The starting design is a 72-residue minibinder of four helices, set against a methyltransferase domain-containing protein. The structures and outcomes described here are all computed, and none has been measured.

Target sequence: MKDKSKEFWEERYSDEEYIYGKDPNVFFRTELGKLNPNSILLPADGEGRNAVFAAKTGWDVTAFDLSKAGKAKAIELAERNDVEINYEVTSAQEFDSHIKFEVIALIYAHFNAEDRPGIHNHLLQFLKPGGILIFEAFSKKQLDYNSGGPKEQAMLFSKEELRNEFSGLTIKYLEELEIEQNEGKYHKGKSCVLQMIGEKN

Starting binder: MKKLRKKIFKARRAVNEAENLIPKPTKEQKKEIFVKVFKDFGFSKKQIEILIKGFIFGNGIALPIVIYALLQ

Co-folded model of the target and the binder:
């Protein structure tokens, strides 16, 4: 199962076309725009659309993903946009950093269900005191839609799971809502998502 | 433009490393760190003022626009 995740994403990212588009996620863009640029971590960033947006607006970007093909596409996008990003090929479990970040953005970062709570706890160690988590991902209700995302319920989220898995944060915003997505060929149409803003004390 | 972009990137990472030495730095402390580090990287006072407006106390002005301003 875990080995299939890496091979799955390597195959998807090998296509020259950007499968999730080149524009940033709308919620991410909106919420990042309220903050003064500093350091940001983007786990499971894929092809770099969000990382490059953050870099263009003045953030010191660190991103990672499992896929070398994803990294190559993200670096190419950064070059086209005249920005620099730090993009590592690593798993969420193995990610390590000698600095902490003002922002962590988990944007459609769907991990295997058995690993997910540990991964979230591990990543939160890299959030500075007073730092902000920006989160958007598919709700368990997404199973009633045809617009993308994991088909296994355990890889999707509920409000309660977010409260439990991010209980170390003060939740500033948490909503489950239907949105109209247009983020590449795999994320189009009506979707049910969870959006969250958390602050580390 | 590419050389300047990379220099700014390296200086920004040095700023973030310095900020990590203080658990909850104030806005004033962040500004002081930013100024000191960029000065050590060879940026002029005028260039630092432009960068502050664009990155730290500005409204998220796109990096290519900030670099263009530094070249004028």
């Amino acid at each position: 199962m875990k080995d299939k995740s890496k091979e799955f994403w390597e195959e998807r990212y090998s296509d020259e076309e950007y499968i999730y588009g080149k524009d940033p996620n709308v919620f991410f863009r909106t919420e990042l725009g309220k903050l003064n640029p500093n350091s940001i971590l983007l786990p499971a960033d894929g092809e770099g659309r969000n990382a490059v947006f953050a870099a263009k607006t003045g953030w010191d970007v660190t991103a990672f993903d499992l896929s070398k093909a994803g990294k190559a596409k993200a670096i190419e996008l950064a070059e086209r946009n005249d920005v620099e990003i730090n993009y590592e090929v690593t798993s969420a479990q193995e990610f390590d950093s000698h600095i902490k970040f003002e922002v962590i953005a988990l944007i459609y970062a769907h991990f295997n269900a058995e690993d997910r709570p540990g991964i979230h706890n591990h990543l939160l160690q890299f959030l500075k005191p007073g730092g902000i988590l920006i989160f958007e991902a598919f709700s368990k209700k997404q199973l009633d839609y045809n617009s993308g995302g994991p088909k296994e319920q355990a890889m999707l989220f509920s409000k309660e799971e977010l409260r439990n898995e991010f209980s170390g944060l003060t939740i500033k915003y948490l909503e489950e809502l239907e949105i109209e997505q247009n983020e590449g060929k795999y994320h189009k149409g009506k979707s049910c998502v969870l959006q969250m803003i958390g602050e580390k004390n | 433009m590419k050389k300047l972009r990379k220099k700014i990137f390296k200086a920004r990472r040095a700023v973030n490393e310095a900020e990590n030495l203080i658990p909850k730095p104030t806005k004033e402390q962040k500004k002081e760190i930013f100024v000191k580090v960029f000065k050590d990287f060879g940026f002029s006072k005028k260039q630092i003022e432009i960068l502050i407006k664009g990155f730290i106390f500005g409204n998220g002005i796109a990096l290519p626009i900030v670099i263009y301003a530094l070249l004028q």

Helix 1 of the binder makes most of the contacts. Its K2, R5 and K6 face an acidic patch formed by target E79, D82 and E84, while R13 and N16 meet target D60. Further along, binder E17, E19 and N20 reach target H98, N38 and I99, respectively. Outside this helix, binder K30 pairs with target E102, and binder K24, F55 and L63 also touch the target.

Each mutant is made from, and compared with, the best design so far, called the incumbent.

## Mutant 1

Would K24R, A62D and I65V strengthen how the binder grips the target?

Result: Yes, they strengthen predicted binding, and this mutant becomes the incumbent.

In the loop after helix 1, R24 rests against target P129 as the lysine did, keeping a long, positive side chain there. Position 62 only grazes target K56 before and after, and position 65 in helix 4 has no lasting contact. Binder P64 takes over from L63 against target V83. These small shifts do not single out a cause.

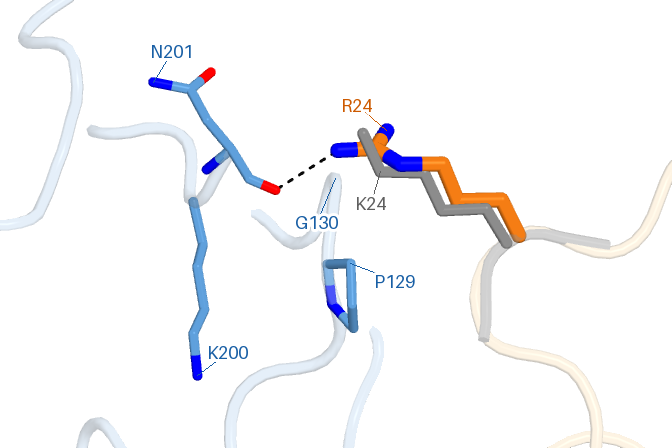
K24R near target P129, G130, K200 and N201, with the old side chain gray, the new one orange and target residues blue. In every panel, a dashed line is a polar contact in that particular model; the text follows the consensus of the predictions, so the two can differ.

## Mutant 2

How do R5M and N16R affect the binder's recognition of the target?

Result: Predicted recognition suffers severely, and the incumbent stays.

Both positions lie in helix 1. Binder R5 forms salt bridges with target E79, D82 and E84, and N16 hydrogen-bonds to target D60. The mutant cannot be placed reliably on the target, so its contacts are unknown. Uncharged methionine cannot replace those salt bridges, and arginine may be too long for position 16, but either mutation could be responsible.

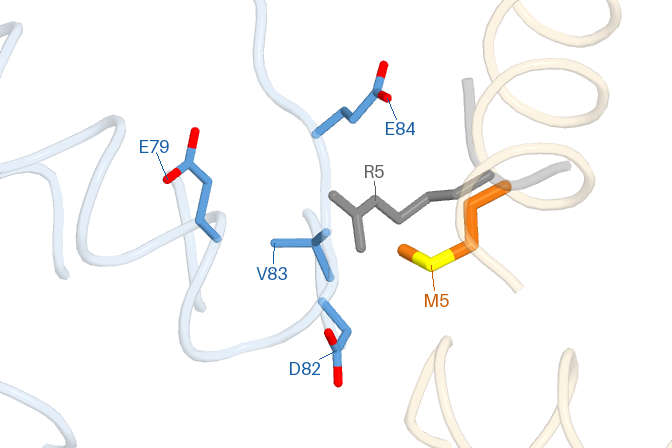
R5M with target E79, D82, V83 and E84.

## Mutant 3

Do R5N, F9N and G60D leave binding intact?

Result: No, they greatly impair predicted binding and are discarded.

Short, neutral N5 only brushes target D82, giving up the arginine's salt bridges. Binder F9 lies across target E84, I85 and N86, whereas N9 hydrogen-bonds to the backbone of target A55 and E84. Binder loop position 60 makes no consistent contact in either form. Binder K2 and K6 also lose their salt bridges, suggesting that the start of helix 1 has lost its anchorage.

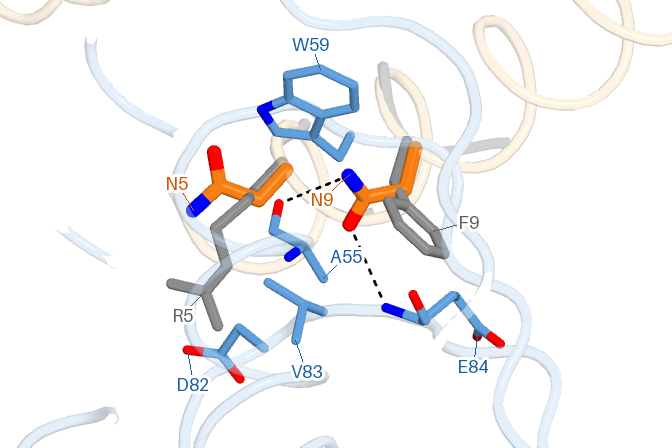
R5N and F9N with target A55, W59, D82, V83 and E84, the old binder laid onto the new pose.

## Mutant 4

Statement: K45E would impair recognition of the target. True?

Result: Not true; predicted recognition stays steady, and the incumbent is retained.

Position 45 in helix 3 engages the target neither as lysine nor as glutamate, which probably explains why reversing its charge is tolerated. Binder N16 and L63 settle against target D60 and K56, respectively, with no evident benefit.

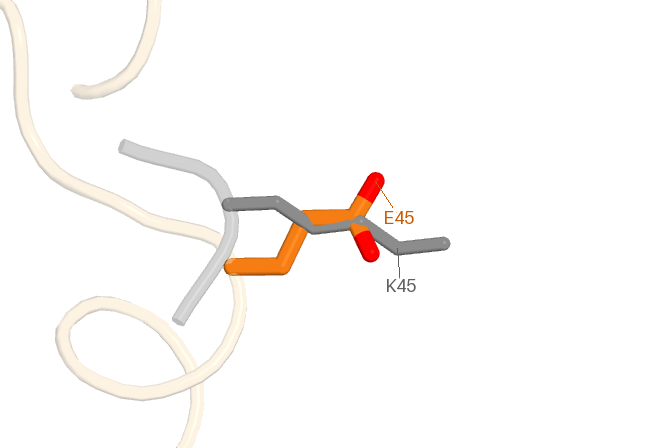
K45E, with no target residue near enough to draw.

## Mutant 5

Would G54P and Y68K strengthen the binder's grip?

Result: Yes, the modelled grip strengthens, and both mutations enter the incumbent.

In helix 3, P54 lightly touches target P37, where glycine had no regular contact. Position 68 in helix 4 stays off the interface. Elsewhere, binder R13 and N16 now nestle against target D60. Proline restricts the backbone and may favor a useful local shape, though its effect cannot be separated from that of Y68K.

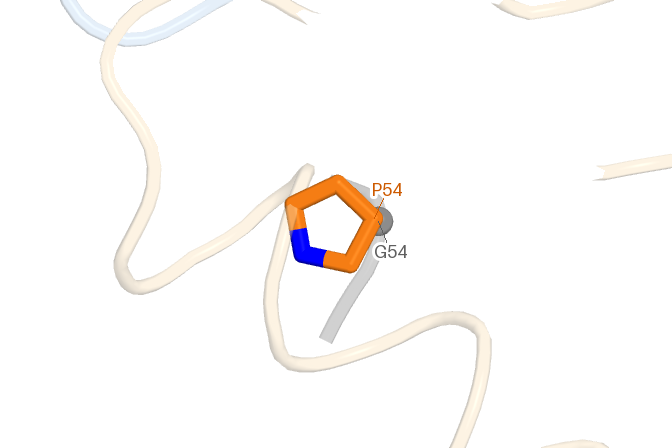
G54P, with no target residue near enough to draw.

## Mutant 6

What does E19I do to recognition of the target?

Result: Recognition suffers badly in the prediction, so the incumbent keeps E19.

This helix 1 glutamate hydrogen-bonds to target N38 and forms a salt bridge with target K128, although it also sits near the like charge of target E102. Isoleucine can make neither bond and merely skims K128. As this is the only mutation, the polar bonds appear to be worth much more than relief from the repulsion.

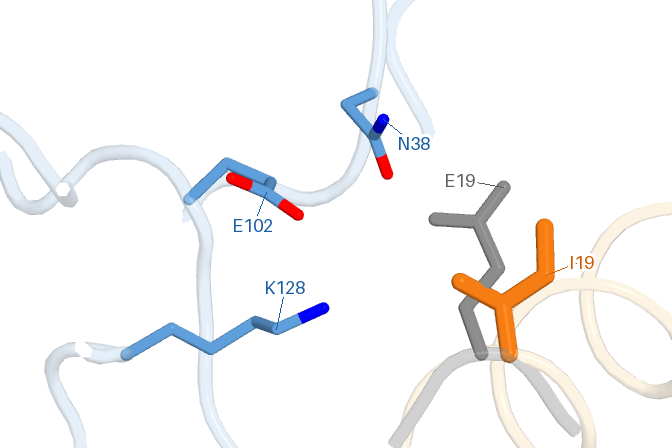
E19I with target N38, E102 and K128.

## Mutant 7

Do K6G, E17P and E19D leave binding intact?

Result: No, computed binding is heavily impaired, and none of them is kept.

All three lie in helix 1. D19 preserves the bonds to target N38 and K128. However, G6 loses most of the lysine's contact with target E84, and P17 loses both the hydrogen bond to target H98 and the contact with target I99. Glycine and proline also tend to destabilize helices, which may explain why binder R13, N16 and N20 shed contacts too. The effect of E19D alone remains unknown.

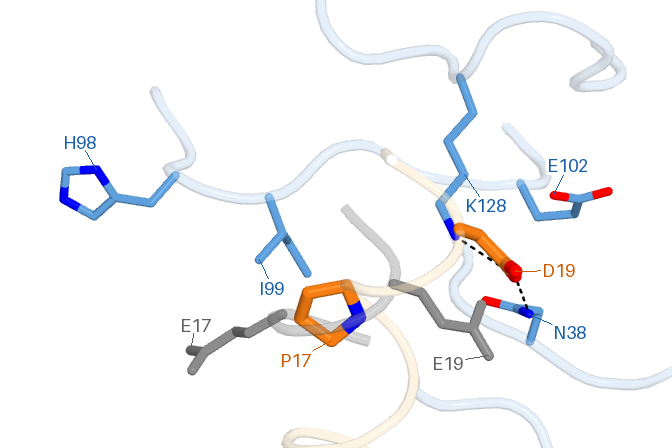
E19D and E17P with target N38, H98, I99, E102 and K128.

## Mutant 8

Statement: K6E and F57L would impair recognition of the target. True?

Result: True, predicted recognition is impaired, and the incumbent stands.

Binder K6 leans against target E84, so E6 puts two negative charges close together. In helix 3, L57 loses the phenylalanine's faint contact with target N36. Repulsion at the acidic patch is a plausible cause, although F57L may contribute.

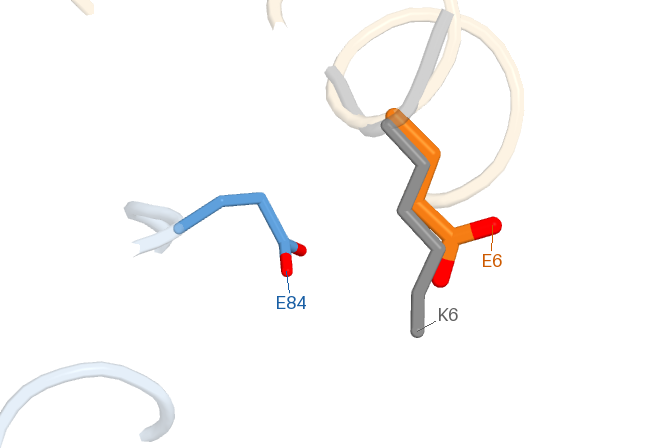
K6E with target E84.

## Mutant 9

Would E17Y, R24E and L63G strengthen the binder's grip?

Result: No, they sharply weaken the predicted grip and are dropped.

Y17 lies against target H98 and I99 but lacks the glutamate's hydrogen bond to H98. E24 no longer reaches target P129. In helix 4, G63 loses the leucine's side-chain contact and backbone hydrogen bond with target K56. Binder E19 also releases target N38. With losses in several places, no one mutation can be blamed.

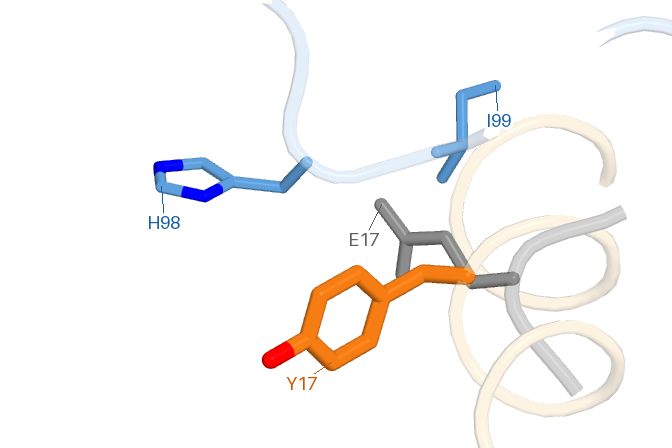
E17Y with target H98 and I99.

## Mutant 10

How does D40K affect recognition of the target?

Result: Modelled recognition improves, making this mutant the incumbent.

Position 40 in helix 2 has no persistent target contact with either charge. Elsewhere, binder F55 gains a hydrogen bond from its backbone to target N36, while binder N16 fits less closely against target D60. The benefit is presumably indirect, perhaps through the binder's own shape or a more positive charge overall.

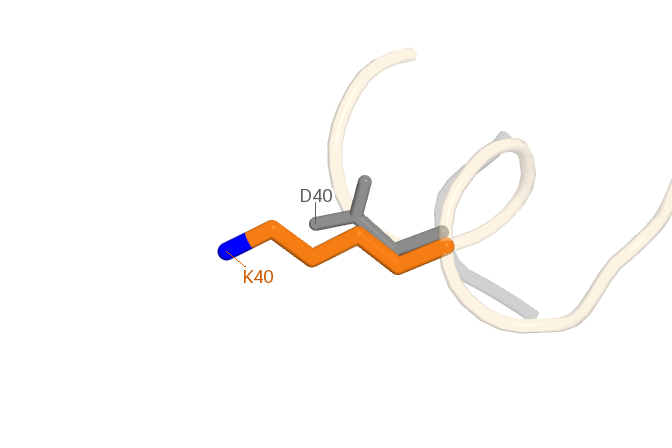
D40K, with no target residue near enough to draw.

## Mutant 11

Do K3E, F57Y and A69K leave binding intact?

Result: Yes, and they improve predicted binding, so all three carry forward.

Positions 3 and 69, in helices 1 and 4, remain clear of the target. Y57 grazes target N36 much as phenylalanine did, and binder N16 regains its closer fit to target D60. These contacts do little to explain the gain.

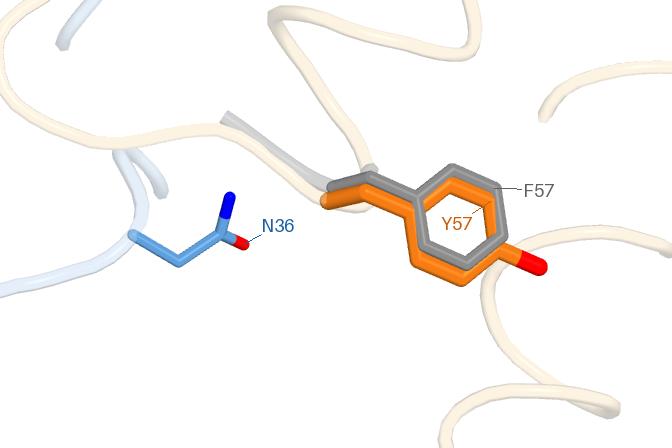
F57Y with target N36.

## Mutant 12

Statement: G58L and P64K would impair recognition of the target. True?

Result: Not true; computed recognition improves, and this mutant becomes the incumbent.

Binder loop residue L58 keeps the glycine's backbone hydrogen bond to target N36. In helix 4, position 64 trades glancing contacts with target K56 and N81 for one with target D82. The clearest change is at binder N59, which now lies against target K34 and hydrogen-bonds to the backbone of K34 and N36. One or both mutations may reposition the loop to allow this.

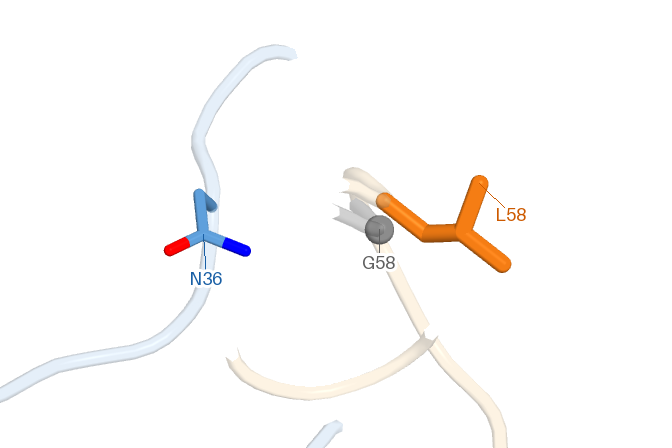
G58L with target N36.

## Mutant 13

Would R5H and N20A strengthen the binder's grip?

Result: No, the predicted grip is far weaker, and the incumbent holds.

H5 touches target D82 and hydrogen-bonds to its backbone, but the arginine's salt bridges are gone. Histidine is shorter and usually neutral, so it seems ill suited to this acidic patch. A20 loses the asparagine's contact with target I99 and its hydrogen bond to the backbone of target K100. Both ends of helix 1 thus give up support.

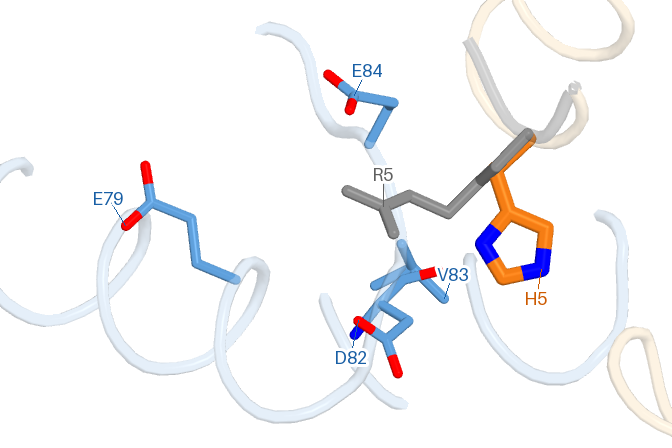
R5H with target E79, D82, V83 and E84.

## Mutant 14

What effect do R12L and R24G have on recognition of the target?

Result: Predicted recognition suffers greatly, and neither mutation is adopted.

In the incumbent, R12 hydrogen-bonds to the backbone of target P37 and G58. Binder R24 rests on target P129 and bonds to the backbone of target N201. Neither leucine nor glycine has a side chain able to make such bonds, which may explain the loss. The mutant's placement is too uncertain to assign new contacts.

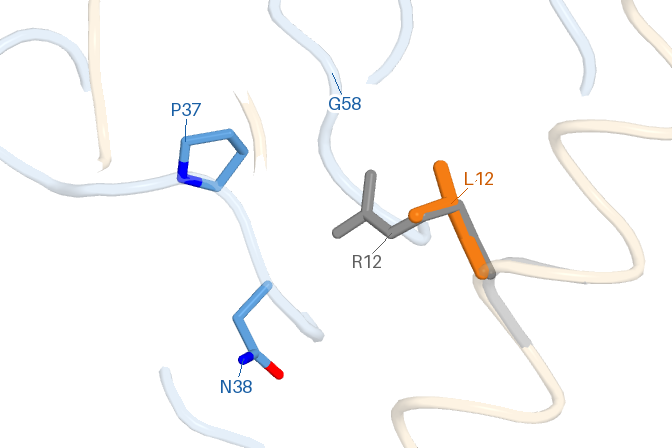
R12L with target P37, N38 and G58, the mutant laid onto the earlier design's pose.

## Mutant 15

Do R13H, N20Y and I61S leave binding intact?

Result: No, modelled binding is severely impaired, and the incumbent remains.

H13 hydrogen-bonds to target D60 but loses the arginine's contact with target N86. Y20 lies against target I99 and K100 without the asparagine's backbone bond. In the binder's loop, small, polar S61 gives up the isoleucine's snug fit against target P37, T57 and G58. Binder E19 also loses its salt bridge to target K128. The new contacts apparently cannot offset these combined losses.

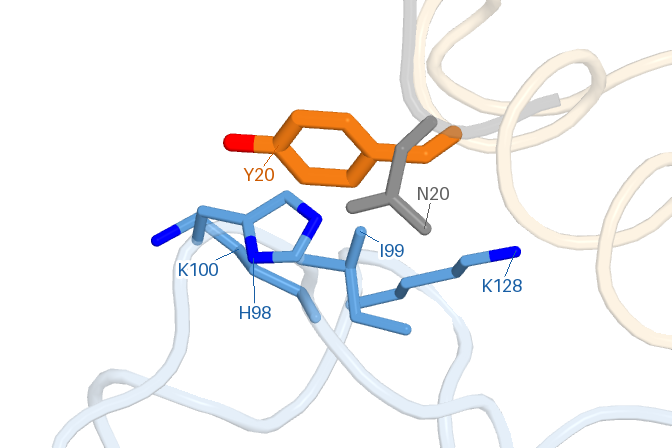
N20Y with target H98, I99, K100 and K128.

## The final design

The best design is mutant 12, predicted to bind far better than the start, with a confidently modelled interface. It carries K3E, K24R, D40K, G54P, F57Y, G58L, A62D, P64K, I65V, Y68K and A69K.

Final binder: MKELRKKIFKARRAVNEAENLIPRPTKEQKKEIFVKVFKKFGFSKKQIEILIKPFIYLNGIDLKVVIKKLLQ

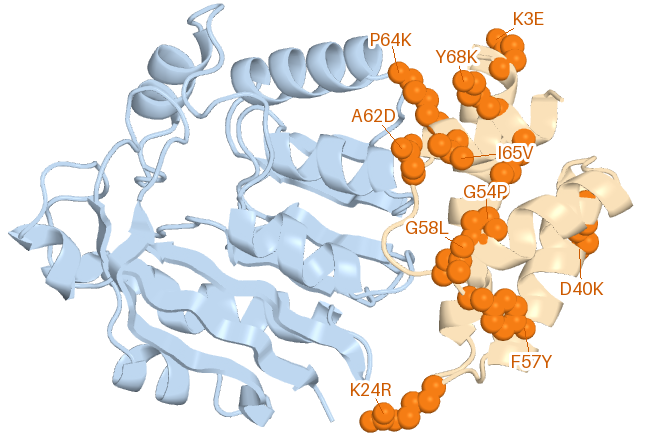
The final complex, with the target pale blue, the binder pale orange and side chains that differ from the start as orange spheres.

## What the target wants

The predictions favor preserving the contact face of helix 1. Binder R5 supplies a long, positive side chain for target E79, D82 and E84, with K6 and aromatic F9 alongside. Binder R12 and N20 offer hydrogen bonds to the target's backbone, R13 and N16 meet target D60, and E17 bonds to target H98. Binder position 19 favors an acidic side chain for target N38 and K128. Only that position's importance is shown by a lone mutation; the others are inferred from combinations and contacts.

Beyond this helix, the models favor keeping binder R24 against target P129, K30 paired with target E102, and the stretch from 55 to 63 against the target's backbone, including polar N59 and hydrophobic I61. The predicted gains all come from mutations at the edge of the interface or away from it.

The predictions argue against neutral residues at binder position 5, a negative charge at 6, a hydrophobic residue at 19, glycine or proline within helix 1, and aromatic replacements that sacrifice hydrogen bonds at 17 or 20.